Mutating a minibinder against acylphosphatase

The target is acylphosphatase, with this sequence: MTDETLRLTARITGVVQGVGFRYWTARKADELLLKGTVRNSADGSVELVAEGSAADVDSIVKWLHSSRAPGRVENVDFQVSDATGEFDDFRIID

The starting design is a minibinder of 89 residues: PKKFKTVQEFLEDKEVQKAVKKIIKRELKKAAKTNESFNKVYFNIIDKVAKELLEKFKDSLSEEKIIQAVAVIMDENYSYLENELKKLR

A model of the two together, with the target as the first chain:
Amino acid sequence: MTDETLRLTARITGVVQGVGFRYWTARKADELLLKGTVRNSADGSVELVAEGSAADVDSIVKWLHSSRAPGRVENVDFQVSDATGEFDDFRIID
Amino acid sequence: PKKFKTVQEFLEDKEVQKAVKKIIKRELKKAAKTNESFNKVYFNIIDKVAKELLEKFKDSLSEEKIIQAVAVIMDENYSYLENELKKLR
């Protein structure tokens, strides 16, 4: 086991819809070569799934807490697991 | 020149909307002649929209707010742009 390809699953709450949050997340994921999806949930949260190296997963988690994205991140509820390898790019989905 | 107080006012302005639609249409037509992945097309369109809106509206709204407006536009149009590119190819 030499790869450290991990899967981040996160639920982001706050003022995070209608403010370009998915775009900034996709831009950060592209910078970090992460693959996965970001979507708005009906309850007003944003749901992120991202797969990549342990270092790059750590970087996007830190970025989410840094509040450099527009809006206001009030909470990031996340977990990390082994990657599935199911993604070939990073996508904004509905 | 017309002045805006908020990102929302800027996004709702018909001249702004017309400018954005023109840029997107032009860039999608260019991209349709290539084999670039949609993600590369998407980020190129972002750069073009940001550059041209900053040039056109810098006296109407702050740079920070124009950049924020572009982020909202592109966030909301990801699937639309992907579908339009598919139709053109």
């Amino acid at each position: 086991m030499t790869d450290e390809t991990l899967r981040l699953t996160a639920r982001i709450t706050g003022v995070v819809q209608g403010v370009g949050f998915r775009y900034w997340t996709a831009r950060k994921a592209d910078e970090l070569l992460l693959k996965g999806t970001v979507r708005n949930s009906a309850d007003g949260s944003v749901e992120l799934v991202a797969e990549g190296s342990a270092a790059d997963v750590d970087s996007i988690v830190k970025w989410l807490h840094s509040s450099r994205a527009p809006g206001r991140v009030e909470n990031v509820d996340f977990q990390v697991s082994d990657a599935t390898g199911e993604f070939d790019d990073f996508r904004i989905i509905d | 020149p017309k002045k805006f107080k908020t990102v929302q006012e800027f996004l709702e302005d018909k001249e702004v909307q017309k400018a954005v639609k023109k840029i997107i249409k032009r860039e999608l037509k260019k991209a349709a002649k290539t084999n670039e992945s949609f993600n590369k097309v998407y980020f190129n369109i972002i750069d073009k929209v940001a550059k041209e809106l900053l040039e056109k509206f810098k006296d109407s709204l702050s740079e920070e707010k124009i950049i924020q407006a572009v982020a909202v536009i592109m966030d909301e149009n990801y699937s639309y742009l992907e579908n339009e590119l598919k139709k053109l190819r």

The site centres on a target helix carrying Phe21, Arg22, Tyr23, Trp24, Ala26, Arg27 and Asp30. A loop of Gly18, Val19 and Gly20 leads into that helix, and alongside lie the strand residues Phe90, Arg91 and Ile92, with Asp94 just beyond.

The binder meets this surface with its third and fourth helices. From helix 3, Tyr42, Phe43 and Ile46 rest against the target helix, while Asn39 hydrogen bonds to the strand. From helix 4, Ile67, Ala71 and Val72 make nonpolar contacts, Asp75 sits at the start of the target helix, and Tyr78, Ser79 and Glu82 face the target's last few residues.

All structures and outcomes here are computed, so each change in binding is a prediction rather than a measurement. Every step mutates the best design so far, called the template, and is compared with it.

The first step changes aspartate 75 to threonine, and the design is predicted to bind much more weakly. The binder's Asp75 hydrogen bonds to the backbone of target Phe21, Arg22 and Tyr23, and forms a salt bridge with Arg22. This is a familiar arrangement, since the first turn of a helix has free backbone NH groups that welcome an oxygen. With threonine, the binder cannot be placed reliably on the target. Threonine has an oxygen too, but it branches right next to the backbone and may fit this spot poorly.

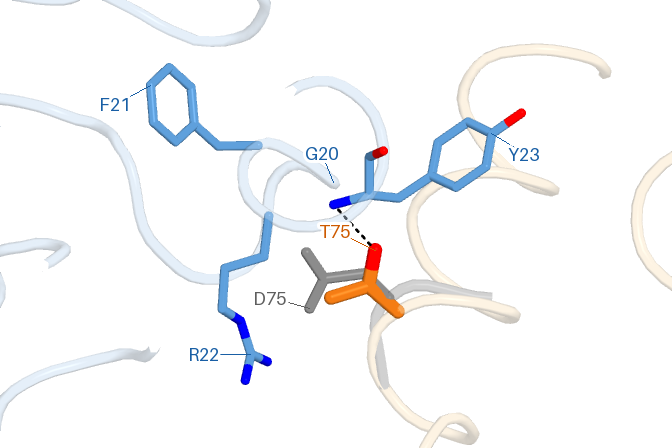
Aspartate 75 to threonine, with the old side chain in gray, the new one in orange, and target Gly20, Phe21, Arg22 and Tyr23 in blue. Throughout, dashed lines are the polar contacts of just the one model drawn; a bond that most other predictions lack is treated as absent in the text.

Next, methionine 74 to valine is paired with serine 79 to lysine, and predicted binding is weaker. On helix 4, Val74 lies against target Tyr23, which the methionine only grazed, but Lys79 gives up the serine's hydrogen bond to target Asp94. The binder's Asp75 also loses its bond to the Tyr23 backbone. The polar losses may outweigh the added packing, though neither mutation can be blamed alone.

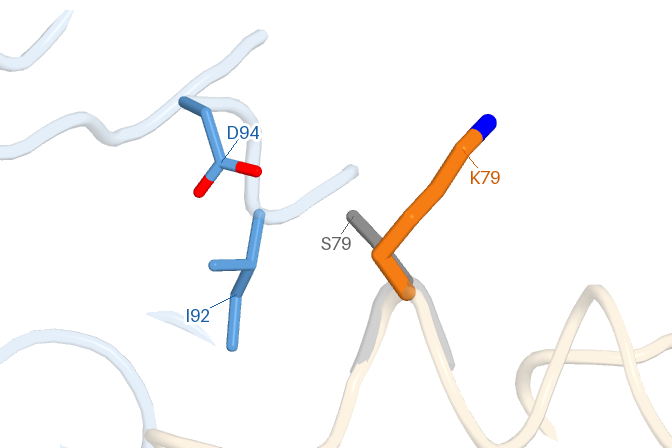
Serine 79 to lysine, beside target Ile92 and Asp94.

Changing glutamate 36 to leucine gives a design predicted to bind more tightly. Position 36 lies in a binder loop, and neither side chain keeps up any contact with the target, so the interface does not explain the gain. Leu36 is carried forward in the template.

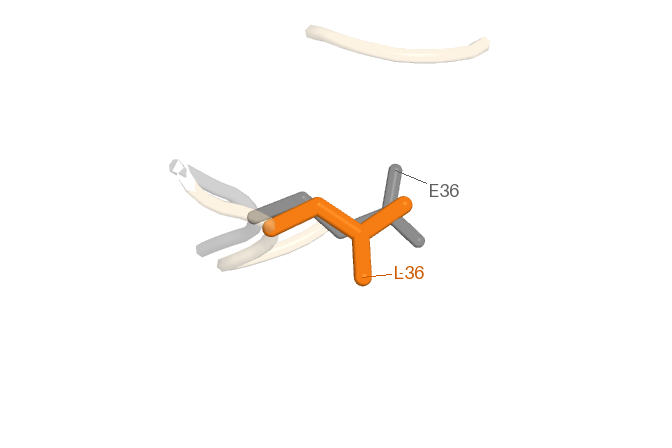
Glutamate 36 to leucine, with no target residue near enough to show.

The fourth step combines isoleucine 24 to phenylalanine with valine 70 to alanine, and the result is expected to bind much more tightly. Binder position 24 is in helix 2 and position 70 in helix 4, and neither engages the target steadily before or after. One side chain grows while the other shrinks, which might help the binder's own helices settle together, but that is a guess and the credit cannot be divided. Both mutations join the template.

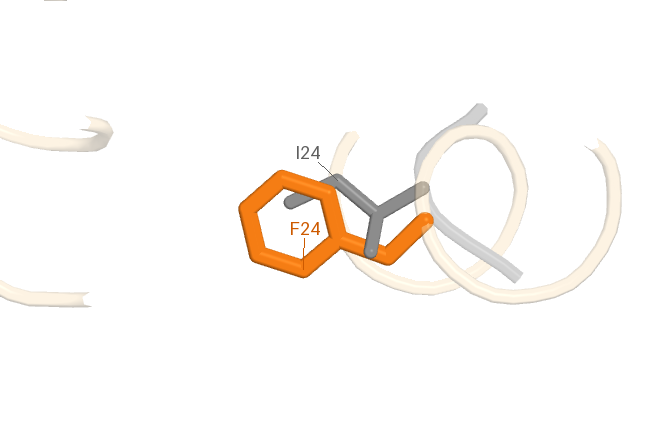
Isoleucine 24 to phenylalanine in the binder, with the target too distant to be drawn.

With aspartate 75 to tyrosine, predicted binding becomes far weaker. In the template, the aspartate nestles against target Gly20, pairs with the charge of Arg22 and bonds to the backbone of Arg22 and Tyr23. The tyrosine variant yields no trustworthy model of the complex. A large ring probably cannot fit where a short side chain approaches the backbone so closely.

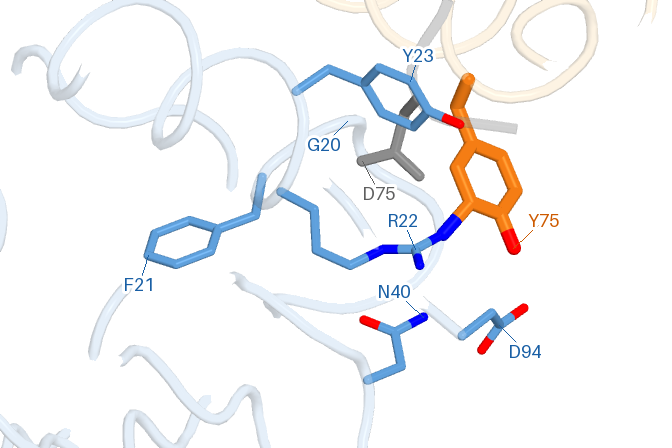
Aspartate 75 to tyrosine, among target Gly20, Phe21, Arg22, Tyr23, Asn40 and Asp94.

Valine 72 to serine and glutamate 82 to tryptophan come together, and this design is predicted to bind much more weakly. The binder's Val72 has a nonpolar contact with target Val19, whereas serine merely brushes Gly20. Further along helix 4, Trp82 lies against target Arg91 but cannot form the glutamate's salt bridge. A hydrophobic contact and a charge pair vanish at once, and either loss could matter.

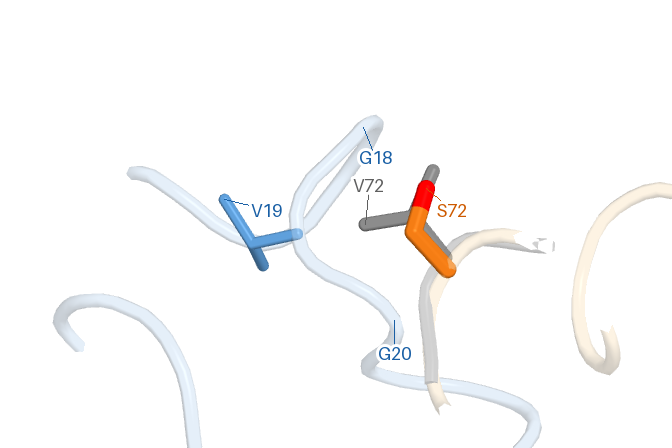
Valine 72 to serine, next to target Gly18, Val19 and Gly20.

Mutating isoleucine 67 to tyrosine leaves predicted binding about the same. In the current template, this helix 4 residue only skims target Trp24, and the tyrosine finds no lasting contact. There seems to be little to lose at this edge of the interface, and the template keeps Ile67.

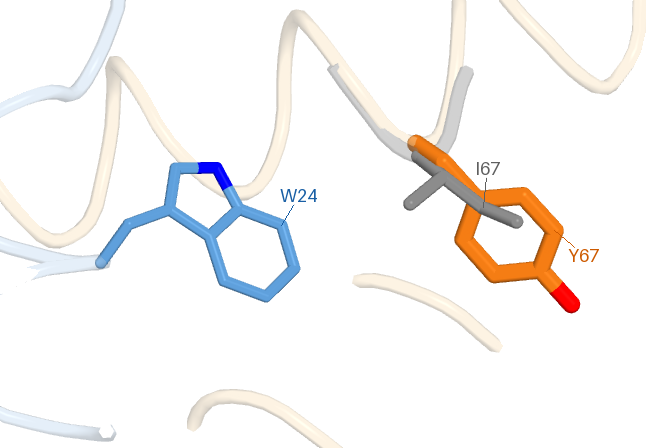
Isoleucine 67 to tyrosine, near target Trp24.

The eighth step makes two mutations, isoleucine 46 to glycine and tyrosine 78 to aspartate, with no clear change in predicted binding. Gly46, in helix 3, loses most of the isoleucine's contact with target Tyr23. In helix 4, Asp78 trades the tyrosine's packing against target Arg91 for a salt bridge and still touches Ile92. Both mutations could be neutral, or their effects could cancel. The pair is not carried forward.

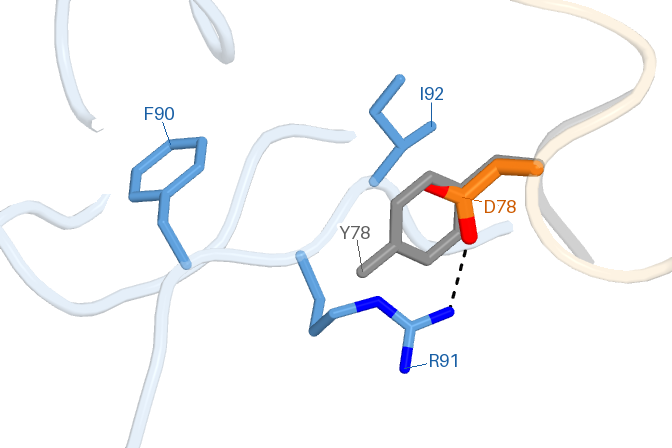
Tyrosine 78 to aspartate, alongside target Phe90, Arg91 and Ile92.

A design with tyrosine 78 to tryptophan is expected to bind about as tightly as the template. The larger ring covers the same target residues, Arg91 and Ile92, and the binder's Ser79 picks up a hydrogen bond to target Asp94. Either aromatic ring appears able to lie over this part of the strand, and Tyr78 stays.

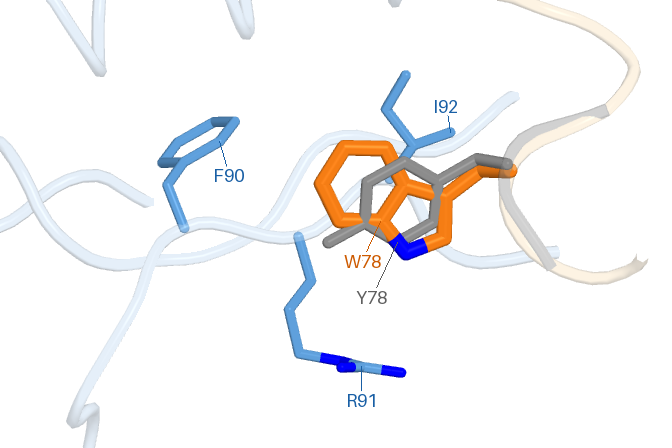
Tyrosine 78 to tryptophan, with target Phe90, Arg91 and Ile92.

Asparagine 35 to lysine makes little difference to predicted binding. This binder loop position has no steady contact with the target in either form, so the added positive charge has no evident partner there. The template is unchanged.

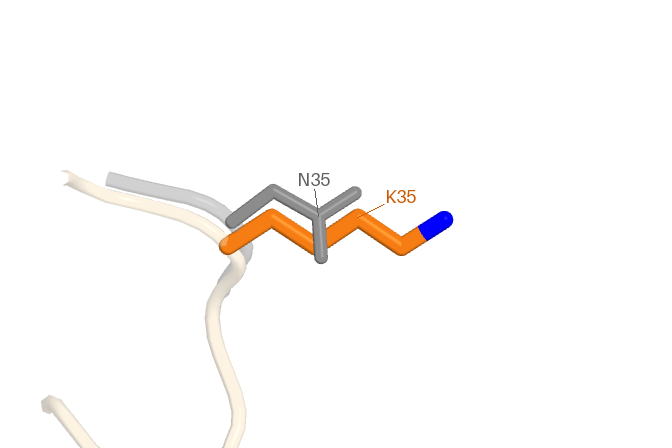
Asparagine 35 to lysine, with no target residue within drawing range.

After serine 79 to valine, modelled binding is again about level. Both side chains make only glancing contact with target Ile92 and Asp94. The serine's hydrogen bond in the starting design is not a steady feature of this template, which may be why its hydroxyl can go at no apparent cost. Ser79 is retained.

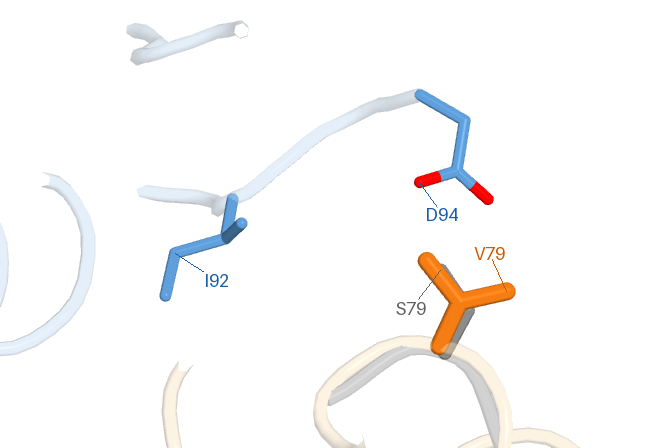
Serine 79 to valine, near target Ile92 and Asp94.

The twelfth step joins phenylalanine 43 to tyrosine with aspartate 75 to valine, and the variant is predicted to bind far more weakly. Tyr43 keeps most of the phenylalanine's contacts along the target helix and adds a hydrogen bond to the backbone of Ala26. Val75 touches target Arg22, Tyr23 and Ile92, but the aspartate's hydrogen bonds and salt bridge are gone, and binder Met74 slips off Tyr23. Valine, branched like threonine and lacking a side-chain oxygen, is the likelier culprit, although the pairing leaves that unproven.

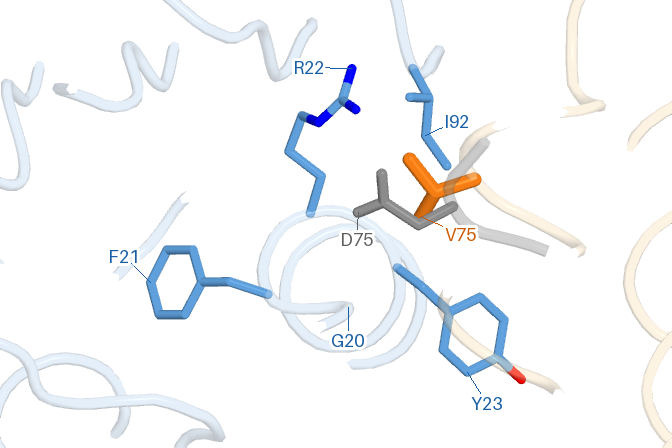
Aspartate 75 to valine, among target Gly20, Phe21, Arg22, Tyr23 and Ile92.

Serine 79 to methionine, together with glutamate 82 to aspartate, has essentially no effect on predicted binding. Met79 only brushes target Arg91 and Ile92, while Asp82 preserves the salt bridge to Arg91 despite being one carbon shorter. The long, flexible arginine can presumably meet either acid. Neither mutation is kept.

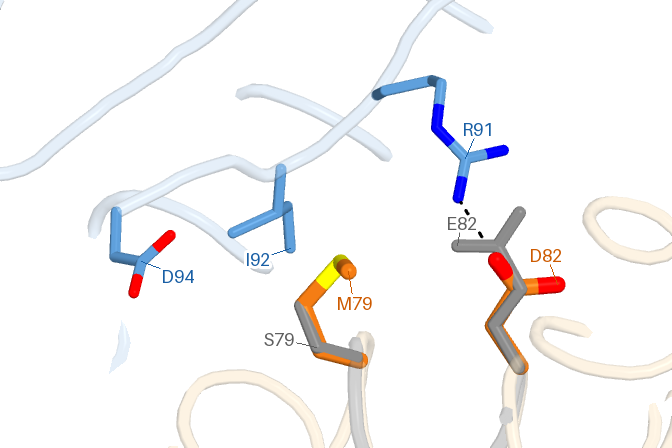
Serine 79 to methionine and glutamate 82 to aspartate, facing target Arg91, Ile92 and Asp94.

Then comes aspartate 75 to serine, which is predicted to bind about as well as the template. Serine loses the salt bridge but stays against target Arg22, keeps the hydrogen bond from its own backbone to that residue, and still bonds to the backbone of Tyr23. Meanwhile, the binder's neighbouring Glu76 forms a salt bridge with Arg22. Set beside threonine, tyrosine and valine, this suggests that position 75 needs a compact hydrogen-bonding side chain with no branch next to the backbone, while a neighbour can supply the charge. The template keeps Asp75.

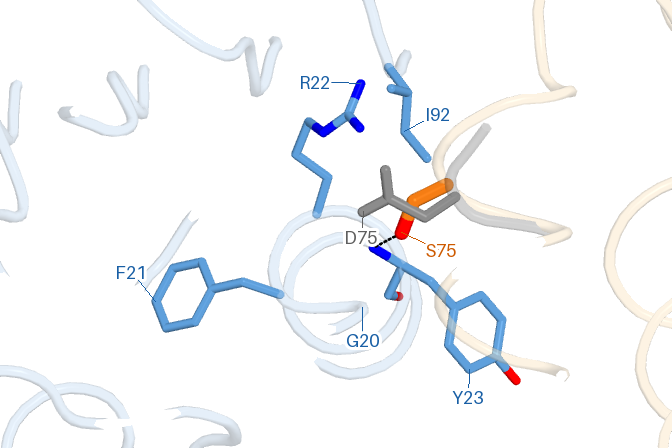
Aspartate 75 to serine, with target Gly20, Phe21, Arg22, Tyr23 and Ile92.

Shortening isoleucine 67 to valine also leaves predicted binding where it was. The faint contact with target Trp24 drops away, as it did with tyrosine. A larger and a smaller residue now give the same outcome, so this position probably contributes little, and it remains isoleucine.

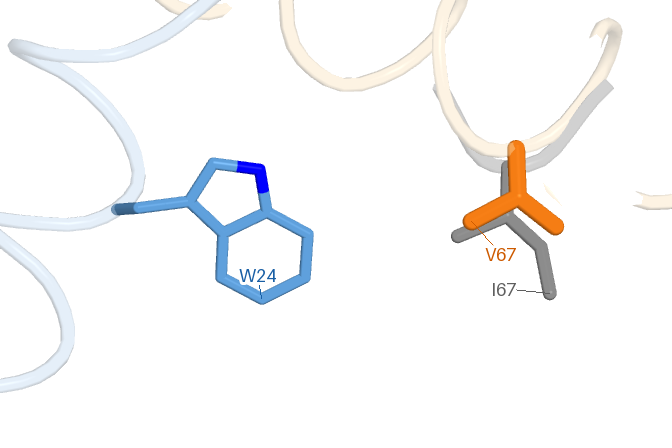
Isoleucine 67 to valine, near target Trp24.

The sixteenth step pairs phenylalanine 43 to valine with glutamate 76 to alanine, and binding is predicted to be much weaker. The binder's Phe43 spreads across target Tyr23, Ala26, Arg27 and Asp30, while Glu76 hardly reaches Arg22. No dependable bound arrangement emerges for the variant, so there are no new contacts to inspect. Losing the broad ring is the more obvious explanation, but removing an acid near Arg22 may contribute.

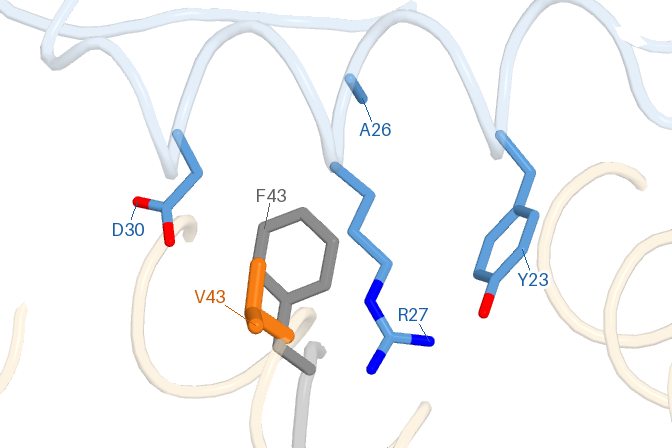
Phenylalanine 43 to valine, opposite target Tyr23, Ala26, Arg27 and Asp30.

With alanine 71 to glutamate, the design is expected to bind much as before. The longer side chain on helix 4 keeps the alanine's contacts with target Tyr23 and Trp24 and adds a hydrogen bond to Trp24. That bond may only repay the cost of drawing a charged group partly out of water. Ala71 stays in the template.

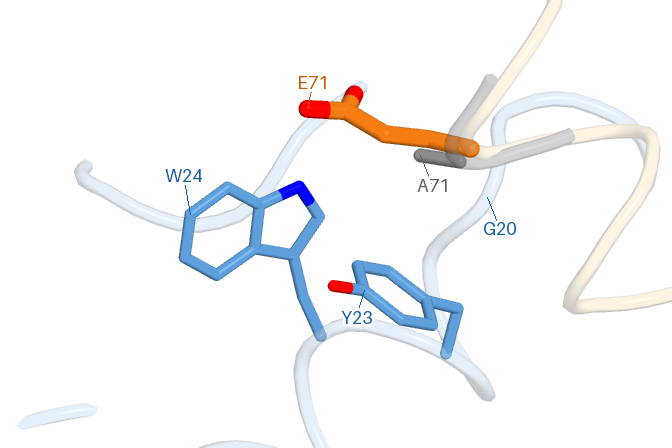
Alanine 71 to glutamate, beside target Gly20, Tyr23 and Trp24.

Isoleucine 46 to glycine, now on its own, is predicted to bind more tightly. The isoleucine rests on target Tyr23 and the glycine scarcely reaches it, so the contacts do not account for the gain, and glycine usually makes a helix less stable. Perhaps removing the bulk lets helix 3 sit more comfortably against the target. The same mutation brought no gain when paired with tyrosine 78 to aspartate, which suggests that Asp78 cancelled the benefit despite its salt bridge. Gly46 enters the template.

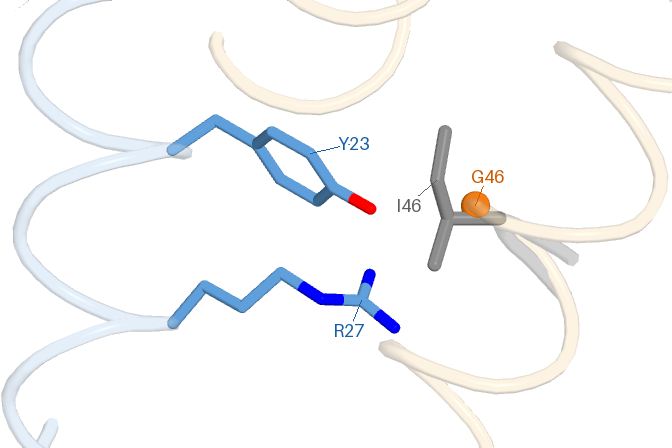
Isoleucine 46 to glycine, next to target Tyr23 and Arg27.

Combining valine 72 to leucine with tyrosine 78 to valine gives a design predicted to bind much more weakly. Leu72 reaches more of the target loop, touching Gly18 and Gly20 as well as Val19, while Val78 keeps target Ile92 but loses Arg91. Between them, the binder's Asp75 loses its contact with Gly20 and its hydrogen bonds with Arg22. The larger leucine may push helix 4 out of place, or the missing ring may leave it less supported. Neither mutation is adopted.

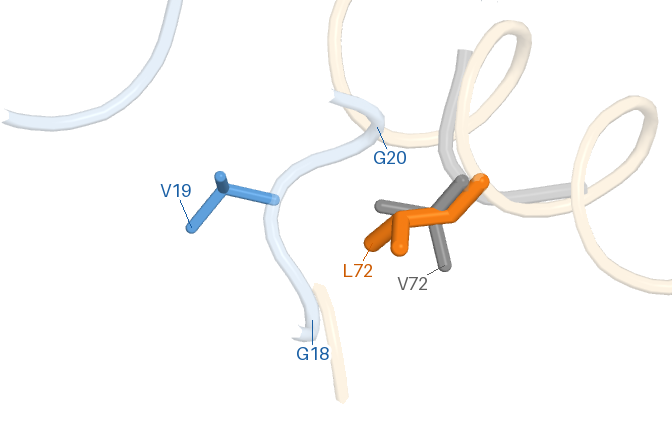
Valine 72 to leucine, against target Gly18, Val19 and Gly20.

The best design overall carries isoleucine 24 to phenylalanine, glutamate 36 to leucine, isoleucine 46 to glycine and valine 70 to alanine. It is predicted to bind much more tightly than the starting design, and its interface is modelled with confidence. Its sequence is: PKKFKTVQEFLEDKEVQKAVKKIFKRELKKAAKTNLSFNKVYFNIGDKVAKELLEKFKDSLSEEKIIQAAAVIMDENYSYLENELKKLR

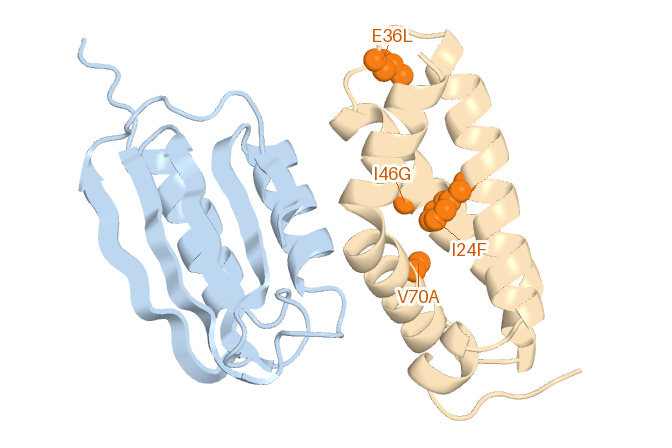
The final complex, with the target in pale blue, the binder in pale orange and the side chains that differ from the start as orange spheres.

Against this target, the predictions favor a compact polar residue at binder position 75, where it can hydrogen bond to the start of the target helix. Aspartate serves, as does serine with Glu76 pairing with target Arg22. They also favor keeping aromatic rings at position 43, over the target helix, and at 78, over target Arg91 and Ile92, along with valine at 72 and either acid at 82, though that evidence comes mostly from paired mutations. In the final model, binder Tyr42, Phe43, Ala71 and Met74 surround target Tyr23, while binder Asn39 bonds to the backbone of target Phe90 and binder Asp47 pairs with target Arg27.

The predictions argue against threonine, tyrosine and probably valine at binder position 75, and against combinations that resize Val72 or remove the ring of Phe43. Positions 35, 67 and 71 tolerate the substitutions tried, and 79 accepts valine. Extra contacts alone are a poor guide: the favored residues Leu36, Gly46 and the pair of Phe24 and Ala70 all improve predicted binding while making little or no contact with the target.